# Side-chain substitutions in a minibinder against a Mor transcription activator domain

A surface that mixes charged helices with an exposed loop poses an awkward chemical problem: a binder must cover its nonpolar patches while replacing the water that its polar groups give up. The target here, a Mor transcription activator domain-containing protein from the Terrabacteria group, presented such a surface to a helical minibinder of 66 residues.

Target sequence: MSYIRAIDVLPEELIDKIQNYVDGEYIYIPRKEVNRKAWGEMTKSKEEIAARNMEIYKKYKSGVSITSLSEVYYLSPKSIQKIIAKIKAENK

Starting design: SREMEILKEAKDIANDISDTLWDMYQEVKASSKYGEEVEEFLEYLLEKIAEVRFALYKIKIELEAQ

Modelled complex:
Amino acid sequence: MSYIRAIDVLPEELIDKIQNYVDGEYIYIPRKEVNRKAWGEMTKSKEEIAARNMEIYKKYKSGVSITSLSEVYYLSPKSIQKIIAKIKAENK
Amino acid sequence: SREMEILKEAKDIANDISDTLWDMYQEVKASSKYGEEVEEFLEYLLEKIAEVRFALYKIKIELEAQ
Repeated sequence: MSYIRAIDVLPEELIDKIQNYVDGEYIYIPRKEVNRKAWGEMTKSKEEIAARNMEIYKKYKSGVSITSLSEVYYLSPKSIQKIIAKIKAENK
Repeated sequence: SREMEILKEAKDIANDISDTLWDMYQEVKASSKYGEEVEEFLEYLLEKIAEVRFALYKIKIELEAQ
């Protein structure tokens, strides 16, 4: 198990204040709301969305129109274009 | 069916929200006025609306399989 020492990342004054509540114990400091999504959260839903997006891209490459993809997947044409552009960028 | 009509209305609403958030996000990214916190908040909202839209798509698939 790896951990970060408080003295390496926090000002001493803040450590002193924290010690009024917890001293010599392990505490969990949750990720900020924005960072929580990135940390450890590859949800089943995110995996399924990624698979759907790849399916959309493959169909687009095989000649299915953006309008047809929009109707099938219940996504706006703008969203279909965004998905295609993102996957193209990832492939180079 | 009534379920499909309600679903289509929900889908249209979710798509409008998503497209609006996307436009706002592009404007925020293009400007130095708003700061990183606003940009990151919009990214969070875009992810949440994407999850909603995917749930609506799954419901569509299930209803069509009946």

All structures and outcomes were computed, and none was confirmed by experiment. Each mutant was made from the best design so far and compared with it, and only improvements were carried forward.

## Glu40→Ile

The predicted binding of the Glu40→Ile mutant paralleled that of the starting design. Glu40, in the binder's second helix, had no steady contact, and isoleucine only grazed target Arg36. The position seemed too peripheral to matter.

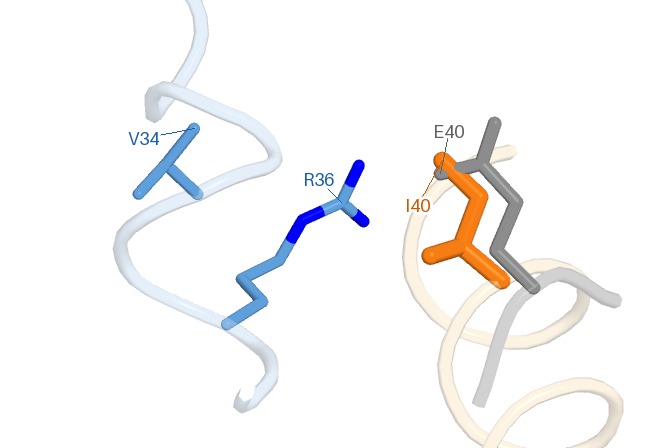
Glu40→Ile near target Val34 and Arg36, with the old side chain in gray, the new one in orange and target residues in blue. Dashes in these pictures mark polar contacts in a single prediction; a bond that most other predictions lack is treated as absent in the text.

## Tyr57→Ile

Tyr57→Ile greatly reduced predicted engagement of the target. The tyrosine, also in the second helix, had rested against target Arg52 and Tyr73, whereas the mutant could not be placed with confidence. A short, branched side chain probably could not replace the broad face that a ring offers to arginine and tyrosine.

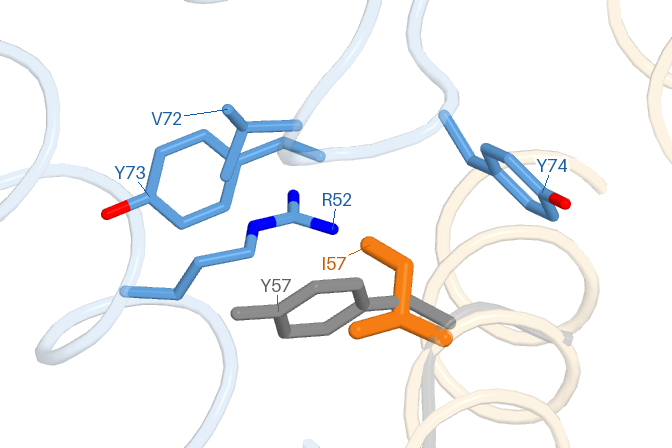
Tyr57→Ile, overlaid on the earlier pose, with target Arg52, Val72, Tyr73 and Tyr74.

## Asn15→Ser

When Asn15→Ser was introduced, the modelled complex was far weaker. From the first helix, Asn15 had hydrogen-bonded to the backbone of target Tyr74 and lain against Leu75 and Ser76 in the same loop. The mutant had no reliable pose, perhaps because serine, although polar, was too short to reach that backbone.

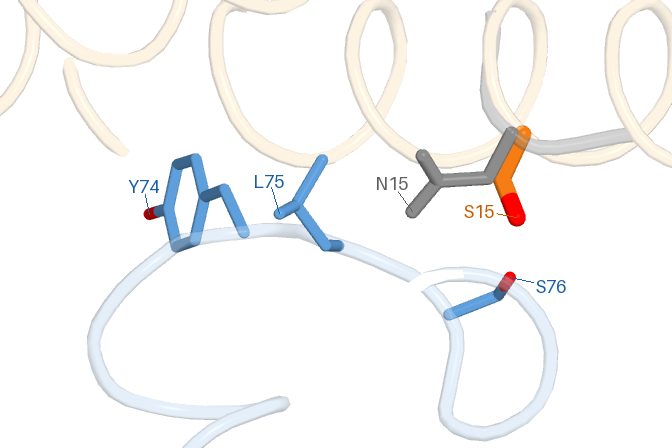
Asn15→Ser, overlaid on the earlier pose, with target Tyr74, Leu75 and Ser76.

## Lys60→Glu

Lys60→Glu appeared to hurt predicted binding severely. Lys60, late in the second helix, had hydrogen-bonded to the backbone of target Val72 and leaned on Tyr74. Charged glutamate cannot donate a hydrogen bond to a backbone carbonyl, which may explain why no convincing complex emerged.

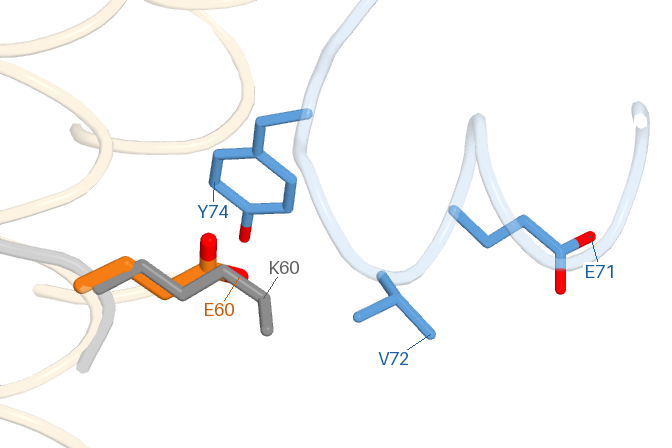
Lys60→Glu, overlaid on the earlier pose, with target Glu71, Val72 and Tyr74.

## Asn15→Leu

With Asn15→Leu in place, computed binding was far weaker than for the best design so far, and the binder's placement became uncertain. Leucine is close to asparagine in size, but its side chain cannot hydrogen-bond to the backbone of target Tyr74. Together with the serine mutant, this suggested that both reach and polarity mattered.

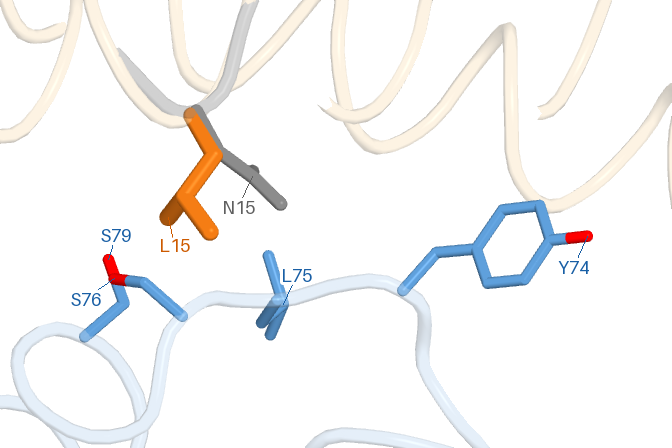
Asn15→Leu, overlaid on the earlier pose, with target Tyr74, Leu75, Ser76 and Ser79.

## Tyr57→Trp

The Tyr57→Trp mutant outperformed the best design so far in predicted binding, and the mutation was kept. Tryptophan preserved the packing against target Arg52 and Tyr73 and added a hydrogen bond to the backbone of Val72. The indole apparently supplied the aromatic face that isoleucine had lacked, along with a well-placed NH donor.

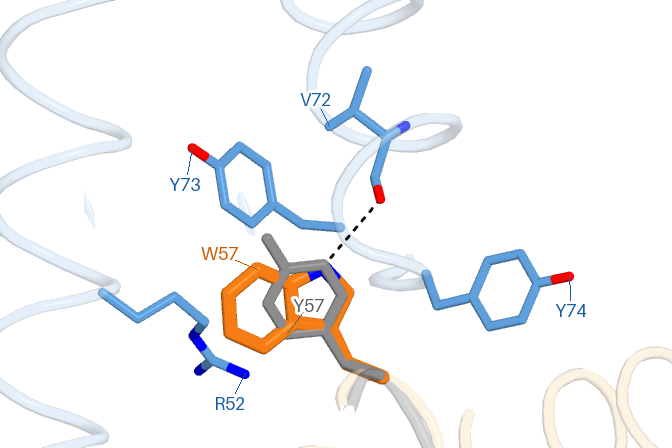
Tyr57→Trp with target Arg52, Val72, Tyr73 and Tyr74.

## Asp19→Ser

Asp19→Ser sharply lowered modelled engagement relative to the Trp57 design. In the first helix, Asp19 had hydrogen-bonded to target Ser76 and rested against Lys78. The mutant lacked a dependable pose, plausibly because serine offered neither the same reach nor a negative charge beside the lysine.

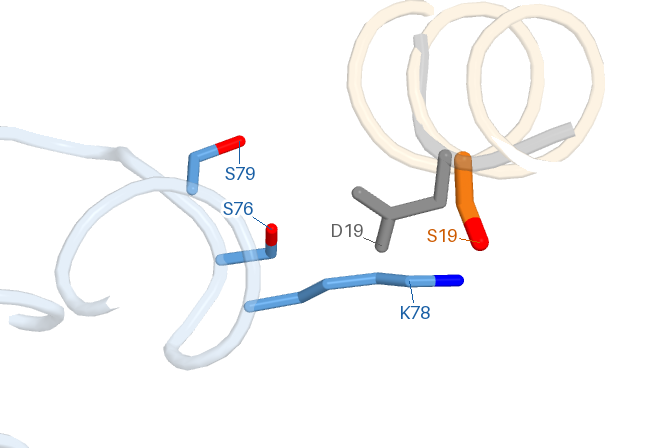
Asp19→Ser, overlaid on the earlier pose, with target Ser76, Lys78 and Ser79.

## Asp19→Asn

On introduction of Asp19→Asn, the predicted complex was much weaker, and its geometry was uncertain. Asparagine nearly matches aspartate in shape but is neutral and replaces an acceptor oxygen with a donor group. The site formed by target Ser76 and Lys78 therefore seemed to need the carboxylate itself.

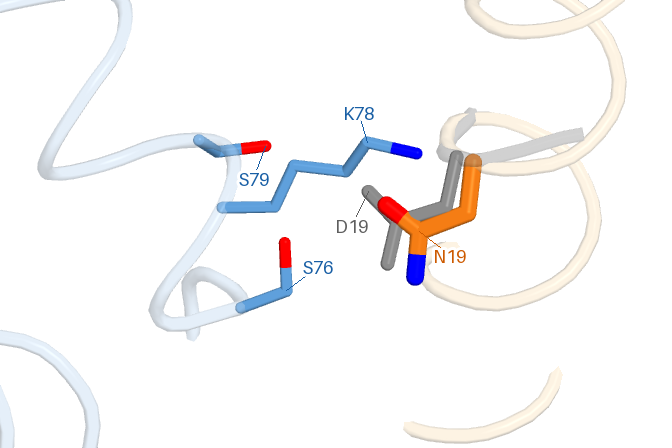
Asp19→Asn, overlaid on the earlier pose, with target Ser76, Lys78 and Ser79.

## Leu7→Met

Leu7→Met seemed to hurt computed binding. Both side chains reached from the first helix to target Tyr74, so the contacts did not explain the loss. Immobilizing the more flexible methionine may have carried a cost.

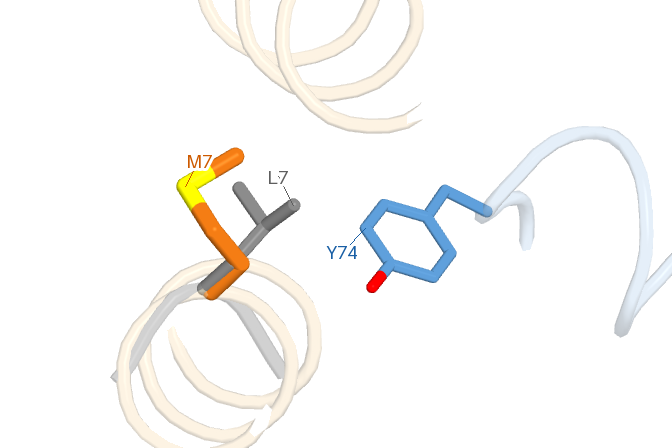
Leu7→Met beside target Tyr74, with the old binder overlaid on the new pose.

## Phe54→Glu

With Phe54→Glu in place, binding was predicted to be far weaker. Phe54, in the second helix, had covered Glu48, Ile49 and Arg52 on a target helix, and no credible arrangement was found without it. Glutamate probably sacrificed nonpolar packing and brought a like charge toward Glu48, outweighing any attraction to Arg52.

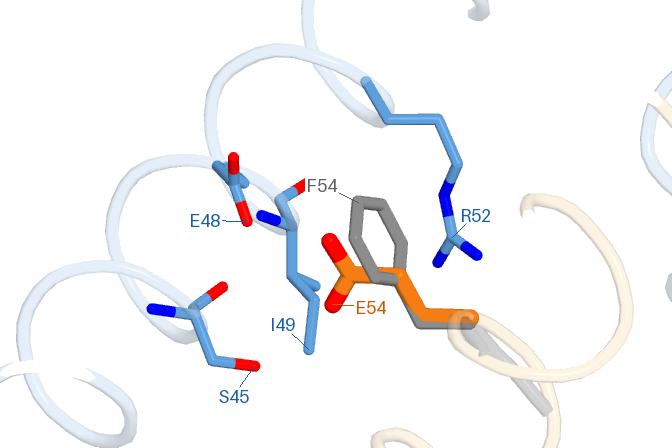
Phe54→Glu, overlaid on the earlier pose, with target Ser45, Glu48, Ile49 and Arg52.

## Lys11→Val

The Lys11→Val mutant fell far short of the best design so far in modelled binding and had no well-defined pose. Lys11, in the first helix, had lain against target Tyr74. Lysine can stretch its methylene groups along a ring, and valine was probably too short to do the same.

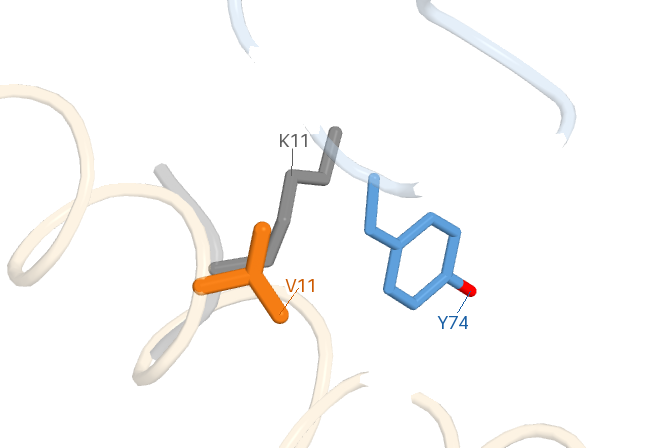
Lys11→Val beside target Tyr74.

## Leu7→Phe

The effect of Leu7→Phe was a large drop in predicted engagement. Leucine had fitted against target Tyr74, but the mutant could not be positioned reliably. As neither flexible methionine nor bulky phenylalanine substituted for it, leucine's shape appeared to matter beyond its hydrophobicity.

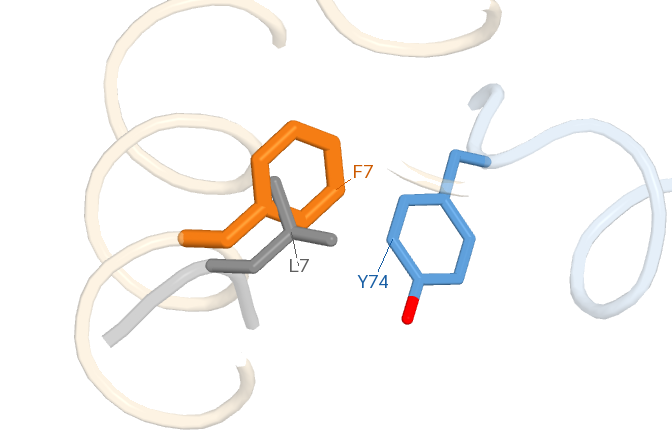
Leu7→Phe beside target Tyr74.

## Asn15→Trp

When Asn15→Trp was introduced, the computed complex was far weaker, with no trustworthy binding mode. Tryptophan can donate a hydrogen bond, but it was probably too large for asparagine's place against target Tyr74, Leu75 and Ser76.

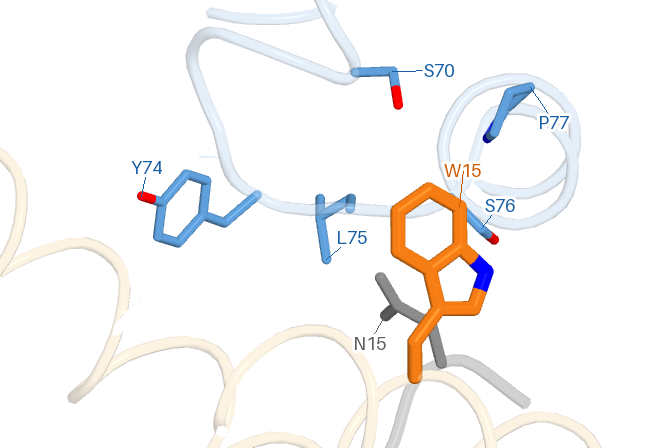
Asn15→Trp with target Ser70, Tyr74, Leu75, Ser76 and Pro77.

## Glu51→Ile

Glu51→Ile appeared to help predicted binding and was carried forward with Trp57. The glutamate, in the second helix, had only brushed target Met42, Ser45 and Ile49, whereas isoleucine settled against Ser45. Replacing an unpaired charge with a hydrocarbon likely suited this partly nonpolar patch.

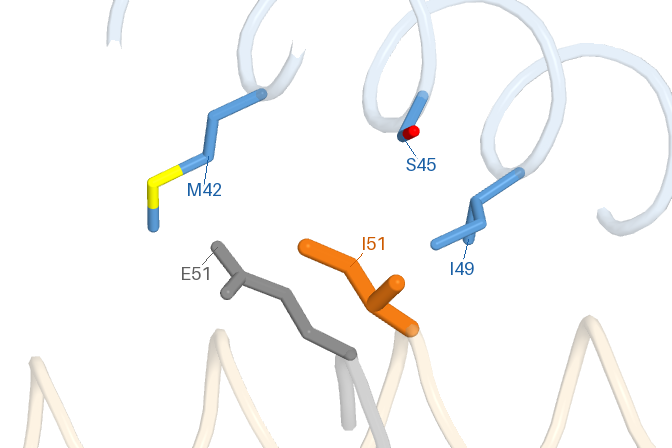
Glu51→Ile with target Met42, Ser45 and Ile49.

## Lys11→Glu

With Lys11→Glu in place, expected binding was much weaker than for the best design so far, and the pose was unresolved. Glutamate is shorter than lysine, and its negative charge is poorly suited to an aromatic face such as that of target Tyr74. Both mutants at this position were consistent with a need for length, positive charge or both.

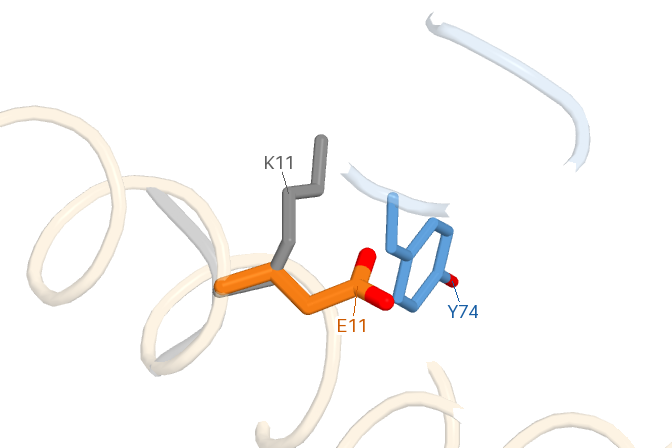
Lys11→Glu, overlaid on the earlier pose, beside target Tyr74.

## Arg53→Gln

The Arg53→Gln mutant surpassed the best design so far in predicted binding and replaced it. Glutamine retained the second helix's contact with target Leu75 but lost arginine's hydrogen bond to Ser79, while binder Trp22 gained contact with target Lys78. This exchange did not clearly explain the gain, although removing a positive charge near a lysine-bearing target helix may have helped.

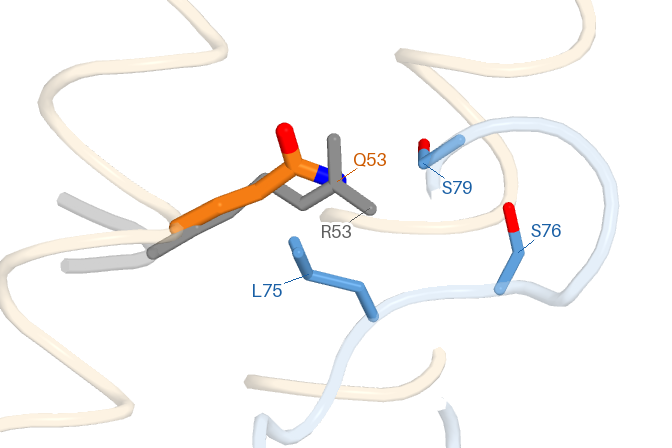
Arg53→Gln with target Leu75, Ser76 and Ser79.

## Trp22→Ile

Trp22→Ile left modelled engagement comparable to that of the best design so far and was not kept. From the first helix, isoleucine met target Lys78 and Lys82 as tryptophan had, and binder Ser18 gained a hydrogen bond to target Ser79. A ring seemed dispensable here, though the new bond may have offset a small loss.

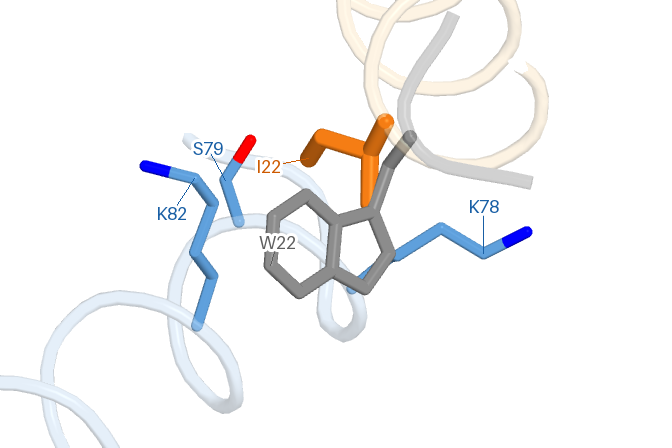
Trp22→Ile with target Lys78, Ser79 and Lys82.

## Tyr57→Trp + Glu51→Ile + Arg53→Gln

The best design overall combined these three mutations. It was predicted to bind far better than the starting design, through a confidently modelled interface.

Final design: SREMEILKEAKDIANDISDTLWDMYQEVKASSKYGEEVEEFLEYLLEKIAIVQFALWKIKIELEAQ

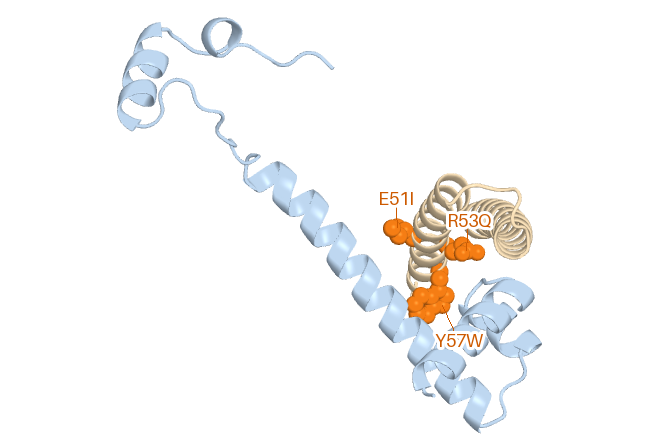
The final complex, with the target in pale blue, the binder in pale orange and the side chains of Ile51, Gln53 and Trp57 as orange spheres.

The predictions favored a binder that closely complemented the target segment from Val72 to Ser76. Binder Leu7, Lys11 and Lys60 surrounded target Tyr74, with leucine's shape preferred at the first position and long, positive side chains at the others. Hydrogen bonds to the target backbone came from the compact amide of Asn15, the indole of Trp57 and the amine of Lys60, while position 19 called for a carboxylate beside target Ser76 and Lys78. Aromatic rings at binder positions 54 and 57 covered the region around target Arg52.

Around this core, the predictions favored nonpolar isoleucine at position 51, although its contact with target Ser45 was not evident in the final complex, and neutral glutamine at 53. Position 22 accepted tryptophan or isoleucine, and position 40 glutamate or isoleucine. Salt bridges from binder Asp23 and Glu47 to target Lys78 and Lys46, respectively, persisted but were not tested. The predictions disfavored glutamate at 11, 54 or 60, loss of the charge at 19, short branched residues at 11 or 57, and every replacement tried for Leu7 or Asn15.